Engineer: The target is the quinol monooxygenase YgiN from Granulicella: MAFFGGGEKVQVVAEIHARTGCKEAVRAMLTALVVPSRKENGCKQYHLHEDTKNPGSFDTCEEWASEALLEEHLGRAKQTLEQAEPLLDGDLKLVVLKLLV

The starting minibinder is: SSNLSPEEEEARAEVAAREFIKTAEEGAAAMLEEDGLFESAERAIERSIDAVPQLGLSEEAERRALEELRESLREIEELRRRR

Analyst: All structures and binding outcomes here are computed predictions, not measurements.

Engineer: Binder Glu34 sits in a loop, with unknown contacts because the starting design has no reliable placement on the target. Does Glu34 to Ala bind better or worse?

Analyst: Worse; predicted binding drops. The mutant has no reliable placement either, so contacts cannot explain why. The starting design remains the template, the best design so far and the base for each mutant.

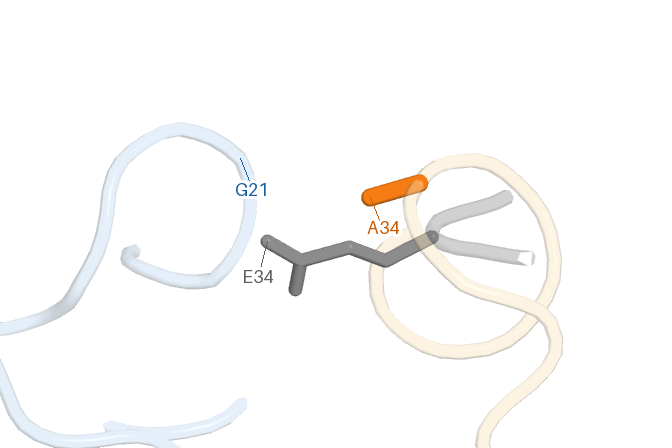
Binder Glu34 to Ala, overlaid near target Gly21, with the old side chain gray, the new one orange and target residues blue. Here and below, any dashes link polar atoms that lie close in one sampled model; a bond that most other predictions lack is treated as absent in the text.

Engineer: Binder Lys22, in helix 1, likewise has no defined contacts. After Lys22 to Arg, does binding go down?

Analyst: No, it is predicted to go up, and this mutant becomes the template. Arg22 hydrogen-bonds to target Gln79. Its broad guanidinium group may help settle this poorly placed binder.

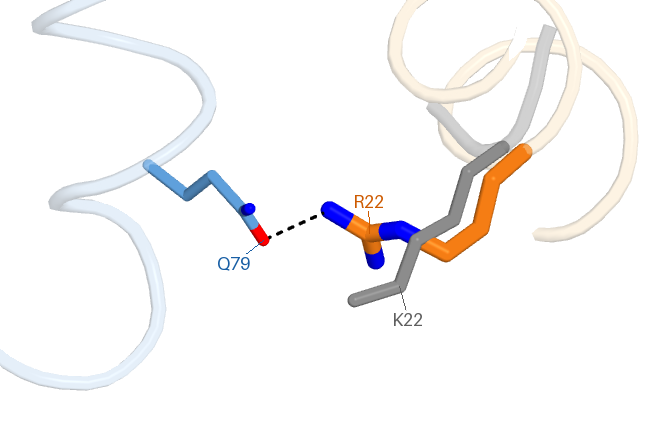
Binder Lys22 to Arg, with target Gln79.

Engineer: Binder Leu55, in helix 2, grazes target Ala25, Met29 and Leu87. With Leu55 to Ile as the only difference, would binding stay the same?

Analyst: No, it is expected to decrease, so leucine stays. The mutant has no dependable binding position. Branching nearer the backbone may suit the helix or this nonpolar patch less well.

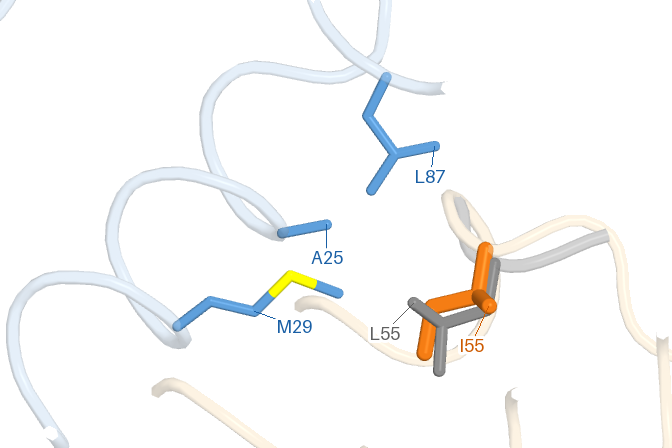
Binder Leu55 to Ile, with target Ala25, Met29 and Leu87.

Engineer: Binder Ala24, in helix 1, lightly contacts target Ala32. Does Ala24 to Glu make a poorer binder?

Analyst: Yes, a far poorer one in the prediction, with no clear placement. A long, charged side chain probably fits badly against that nonpolar spot.

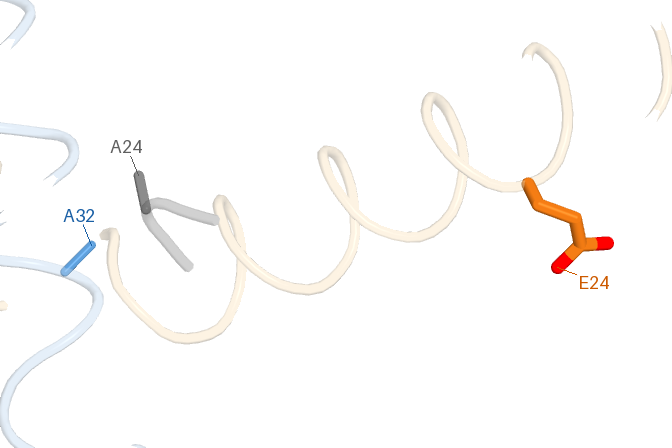
Binder Ala24 to Glu, overlaid beside target Ala32.

Engineer: Binder Thr23, in helix 1, hydrogen-bonds to target Thr80, and binder Glu34 forms a salt bridge with target Lys39. Are Thr23 to Val and Glu34 to Asp together harmful or helpful?

Analyst: Helpful, as modelled, and both enter the template. Val23 packs against target Ala32, Leu33 and Thr80, while Asp34 keeps the salt bridge. Binder Glu19 gains contacts with target Thr80 and Gln83, and binder Arg22 loses its bond to target Gln79. Better nonpolar packing is a plausible reason, but neither replacement can be credited alone.

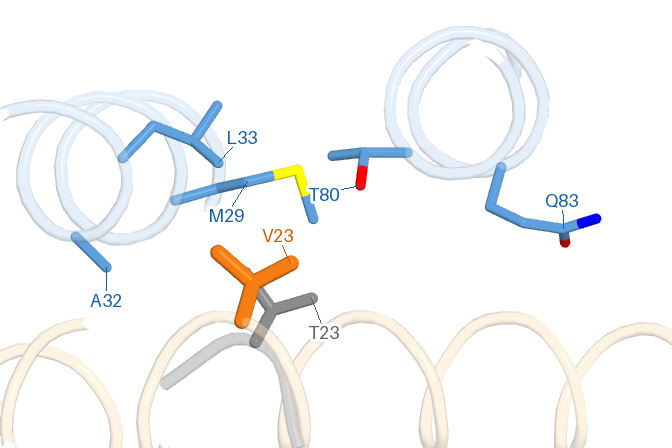
Binder Thr23 to Val, with target Met29, Ala32, Leu33, Thr80 and Gln83.

Engineer: Binder Gln54, in helix 2, rests against target Gly21, Cys22 and Glu24 and hydrogen-bonds to the target backbone at Lys23, Glu24 and Ala25. Does Gln54 to Lys bind better or worse?

Analyst: Far worse, by prediction, and the placement becomes uncertain. Glutamine's amide can both accept and donate hydrogen bonds. Lysine's side chain only donates, so it probably cannot satisfy this stretch of backbone.

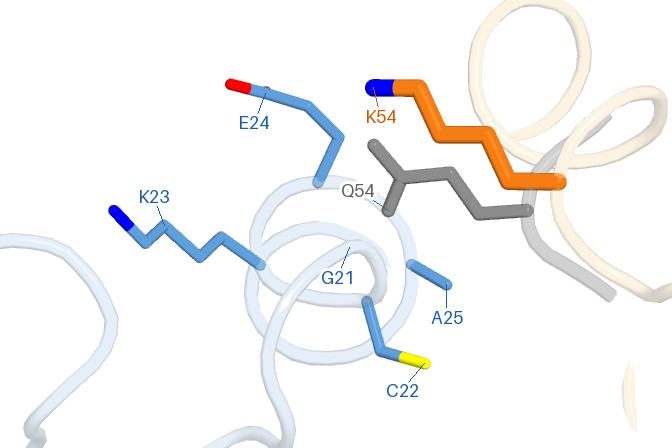
Binder Gln54 to Lys, overlaid beside target Gly21 through Ala25.

Engineer: If that same backbone-binding residue takes the replacement Gln54 to Val, does binding go down?

Analyst: Yes, computed binding falls steeply, and no convincing complex emerges. Valine is short and has no polar group, which again points to the amide.

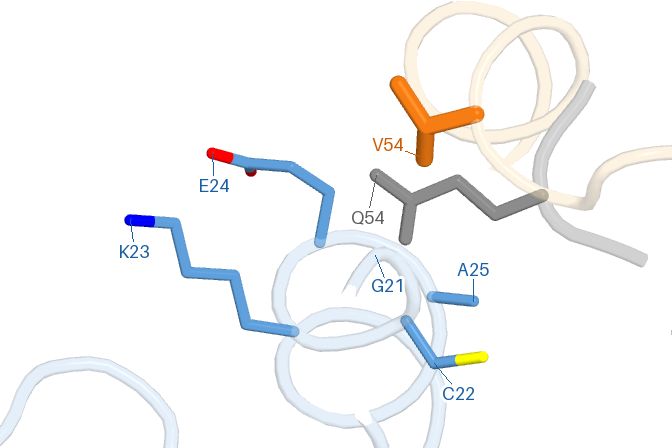
Binder Gln54 to Val, with target Gly21 through Ala25.

Engineer: Binder Ala13, in helix 1, has no consistent target contact. Would Ala13 to Asn leave binding unchanged?

Analyst: No, predicted binding increases greatly, and Asn13 joins the template. It only brushes target Pro86, too little to explain so large a gain.

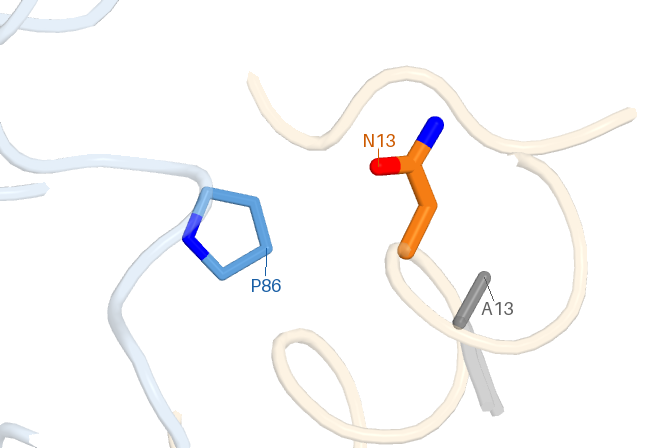
Binder Ala13 to Asn, with target Pro86.

Engineer: In binder helix 2, Arg47 skims target Ala28 and Thr31, and Ala51 sits against target Glu24 and Ala25. Is the mutant with Arg47 to His and Ala51 to Val a poorer binder?

Analyst: Yes, it is predicted to be much poorer, and it cannot be placed reliably. Valine may crowd a close fit, though the histidine could also be responsible.

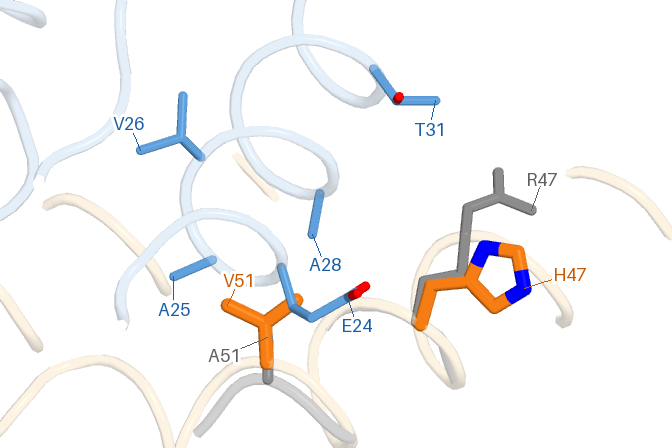
Binder Arg47 to His and Ala51 to Val, overlaid near target Glu24, Ala25, Val26, Ala28 and Thr31.

Engineer: Binder Leu55 now packs against target Leu87. Is Leu55 to Ala harmful or helpful?

Analyst: Very harmful in the prediction, leaving no settled pose. Alanine probably cannot reach the target leucine. Taken with the isoleucine mutant, this suggests that both size and shape matter.

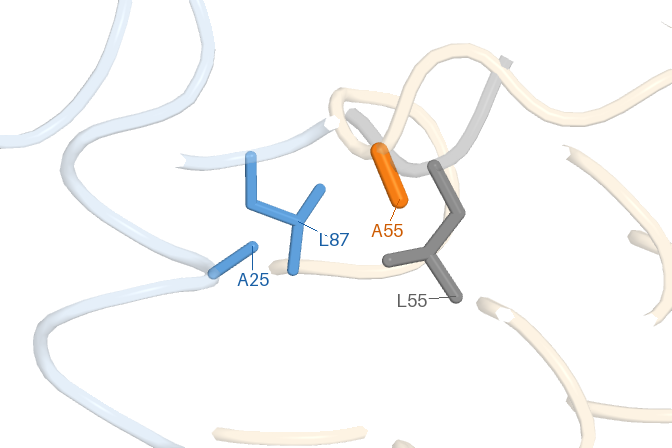
Binder Leu55 to Ala, overlaid near target Ala25 and Leu87.

Engineer: Binder Gly27, in helix 1, just reaches target Ala32 and Pro36. Does Gly27 to Ile bind better or worse?

Analyst: Worse; modelled binding drops sharply, and the pose is no longer clear. Having no side chain, glycine likely lets the helices approach more closely than isoleucine allows.

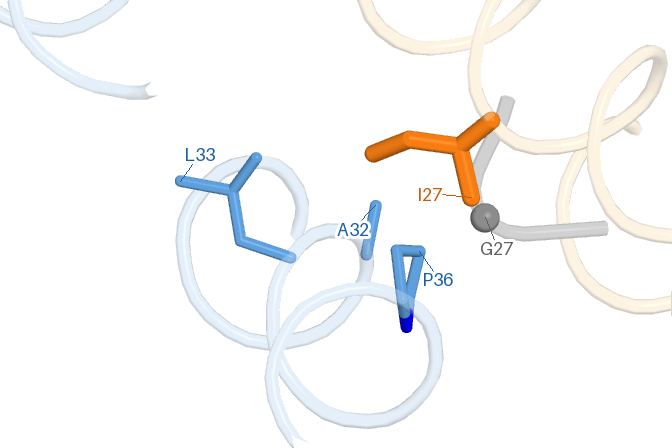
Binder Gly27 to Ile, with target Ala32, Leu33 and Pro36.

Engineer: Binder Asn13 brushes target Pro86. After Asn13 to Gln, does binding go down?

Analyst: No, it is predicted to stay about level, and the template keeps Asn13. Gln13 makes no lasting contact, so touching the target from here seems unnecessary. Elsewhere, binder Arg12 and Ala16 leave target Pro86, binder Val23 trades target Met29 for Thr80, and binder Glu19 gains contacts with target Gln79 and Thr80.

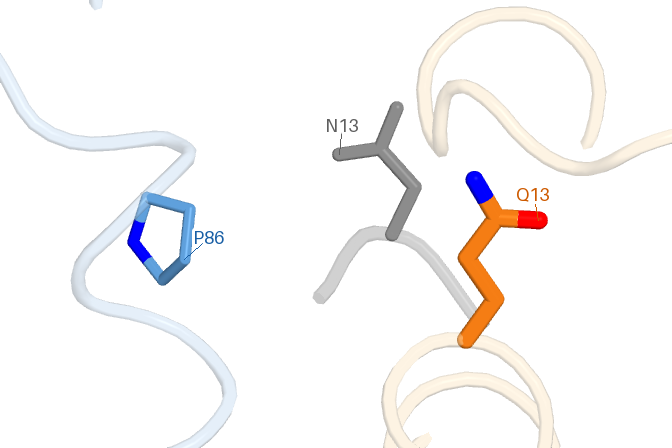
Binder Asn13 to Gln, with target Pro86.

Engineer: Binder Glu33, in helix 1, forms a salt bridge with target Lys39. Would binding stay the same with only Glu33 to Asp?

Analyst: No, a large decrease is predicted. Asp33 hardly reaches that lysine, and packing is lost between binder Ala16 and target Pro86 and between binder Val23 and target Met29, although contacts with target Thr80 are gained. The charge is unchanged, so glutamate's extra length probably matters.

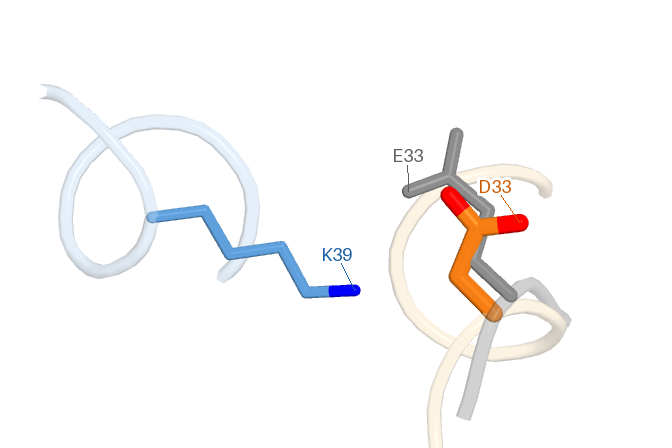
Binder Glu33 to Asp, with target Lys39.

Engineer: Binder Gln54 now hydrogen-bonds to the target backbone at Gly21 as well as Lys23 through Ala25. Does Gln54 to Leu make a poorer binder?

Analyst: Yes, far poorer as computed, with no trustworthy placement. Leucine has similar bulk but no amide, so filling the space appears insufficient.

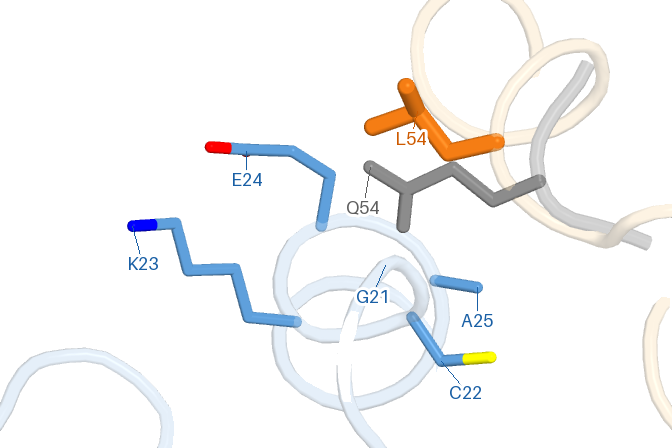
Binder Gln54 to Leu, overlaid beside target Gly21 through Ala25.

Engineer: Binder Arg18, in helix 1, makes no persistent target contact. Is Arg18 to Glu harmful or helpful?

Analyst: Harmful, according to the prediction. Glu18 has no regular partner either. The binder loses packing at target Pro86 and Ala25 while gaining contacts at target Gln79 and Thr80. Reversing the charge might disturb an already acidic helix, but no direct contact explains the result.

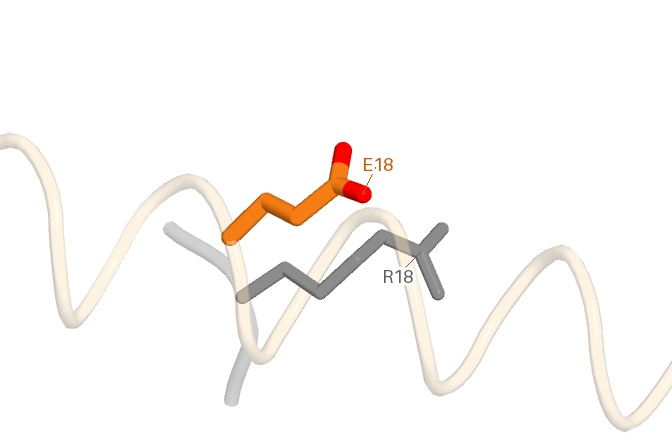
Binder Arg18 to Glu, with no target residue near enough to draw.

Engineer: In binder helix 1, Ala16 lies against target Pro86 and Met31 against target Val35. After Ala16 to Gly and Met31 to Lys, does binding go down?

Analyst: Yes, predicted binding goes far down, and the binder has no definite position. Glycine may loosen the helix, and lysine puts charge at a nonpolar contact, but their effects cannot be separated.

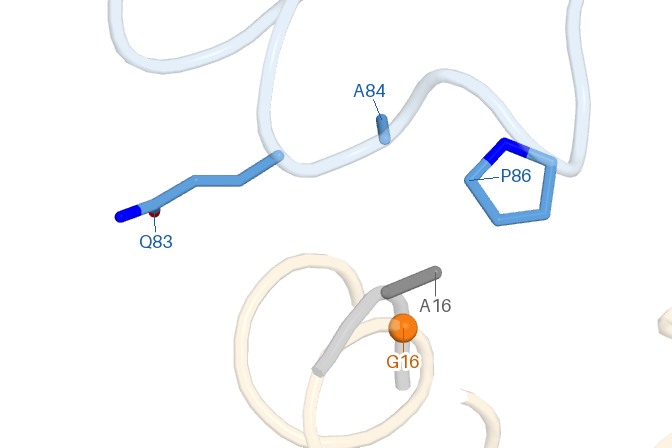
Binder Ala16 to Gly, overlaid near target Gln83, Ala84 and Pro86.

Engineer: Binder Glu19, in helix 1, hydrogen-bonds to target Thr80 and packs against it and target Gln83. Would Glu19 to Ala alone leave binding the same?

Analyst: No, it is expected to increase, and Ala19 enters the template. It still touches target Gln83, to which binder Arg22 gains a hydrogen bond. The small, helix-favoring alanine may give the arginine room.

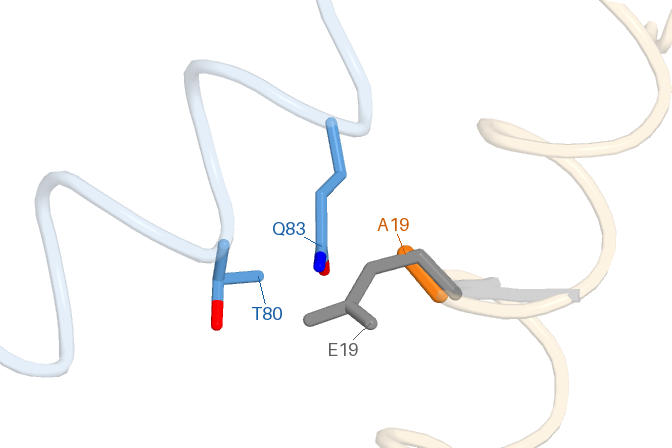
Binder Glu19 to Ala, with target Thr80 and Gln83.

Engineer: In binder helix 1, Glu26 grazes target Pro36 and Glu33 pairs with target Lys39. Do Glu26 to Gly and Glu33 to Arg together make a poorer binder?

Analyst: Yes, a much poorer one by prediction, without a reliable pose. Arginine likely repels the target lysine, though glycine may also weaken the helix.

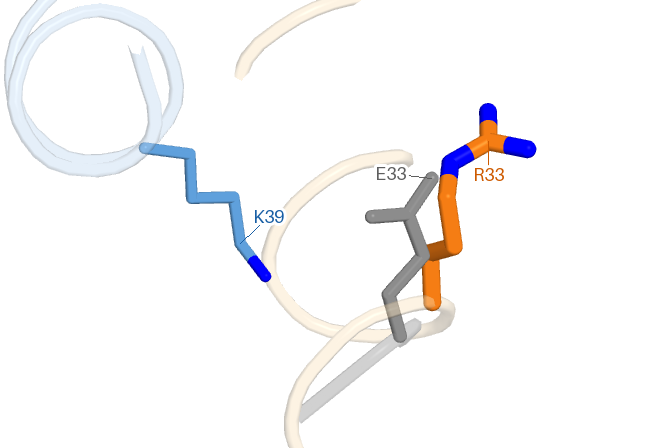
Binder Glu33 to Arg, overlaid beside target Lys39.

Engineer: Binder Arg22 now hydrogen-bonds to target Thr80 and Gln83. Is Arg22 to Lys harmful or helpful?

Analyst: Neither; it is predicted to be roughly neutral, and the template keeps arginine. Lys22 has no stable target contact, so those bonds seem dispensable here. Arginine's earlier advantage may depend on the surrounding sequence.

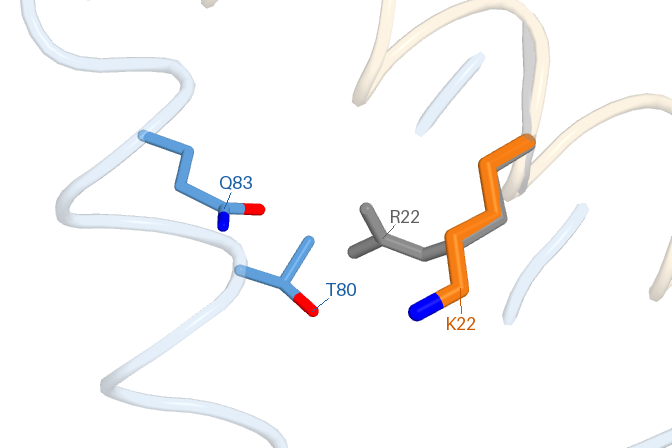
Binder Arg22 to Lys, with target Thr80 and Gln83.

Engineer: Which design is best overall?

Analyst: The template carrying Ala13 to Asn, Glu19 to Ala, Lys22 to Arg, Thr23 to Val and Glu34 to Asp. It has a confidently modelled interface and is predicted to bind far better than the start.

Its sequence is: SSNLSPEEEEARNEVAARAFIRVAEEGAAAMLEDDGLFESAERAIERSIDAVPQLGLSEEAERRALEELRESLREIEELRRRR

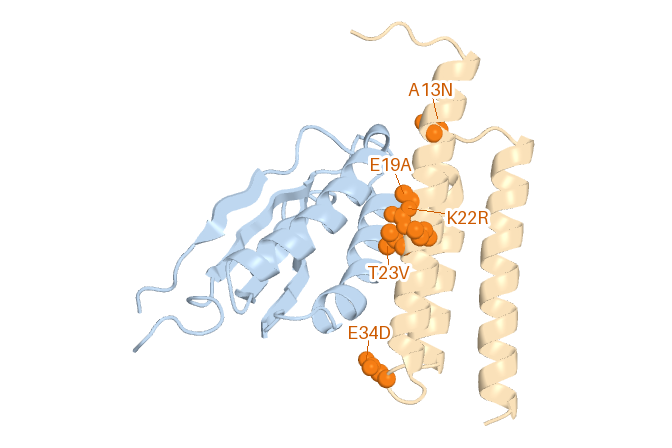
The whole final complex, with the target pale blue, the binder pale orange and side chains that differ from the start as orange spheres.

Engineer: What does this target want from a binder?

Analyst: On binder helix 2, the predictions favor Gln54, whose amide meets the target backbone around Lys23 to Ala25, and Leu55 against target Leu87. Beside target Lys39, they favor acidic binder residues: the longer Glu at 33, with Asp accepted at 34.

Binder helix 1 supplies a nonpolar face: Phe20 and Val23 against target Met29 and its neighbors, Ala30 and Met31 against target Val35, and Ala16 against target Pro86, though no mutant isolates these. The predictions also favor small binder residues at 19, 24 and 27, and possibly 51. For less clear reasons, they prefer Asn or Gln at 13 and Arg over Glu at 18.

They argue against bulk where the helices meet closely, charge at binder position 24, shortening the acid at 33, trimming or reshaping Leu55, and removing the amide at 54.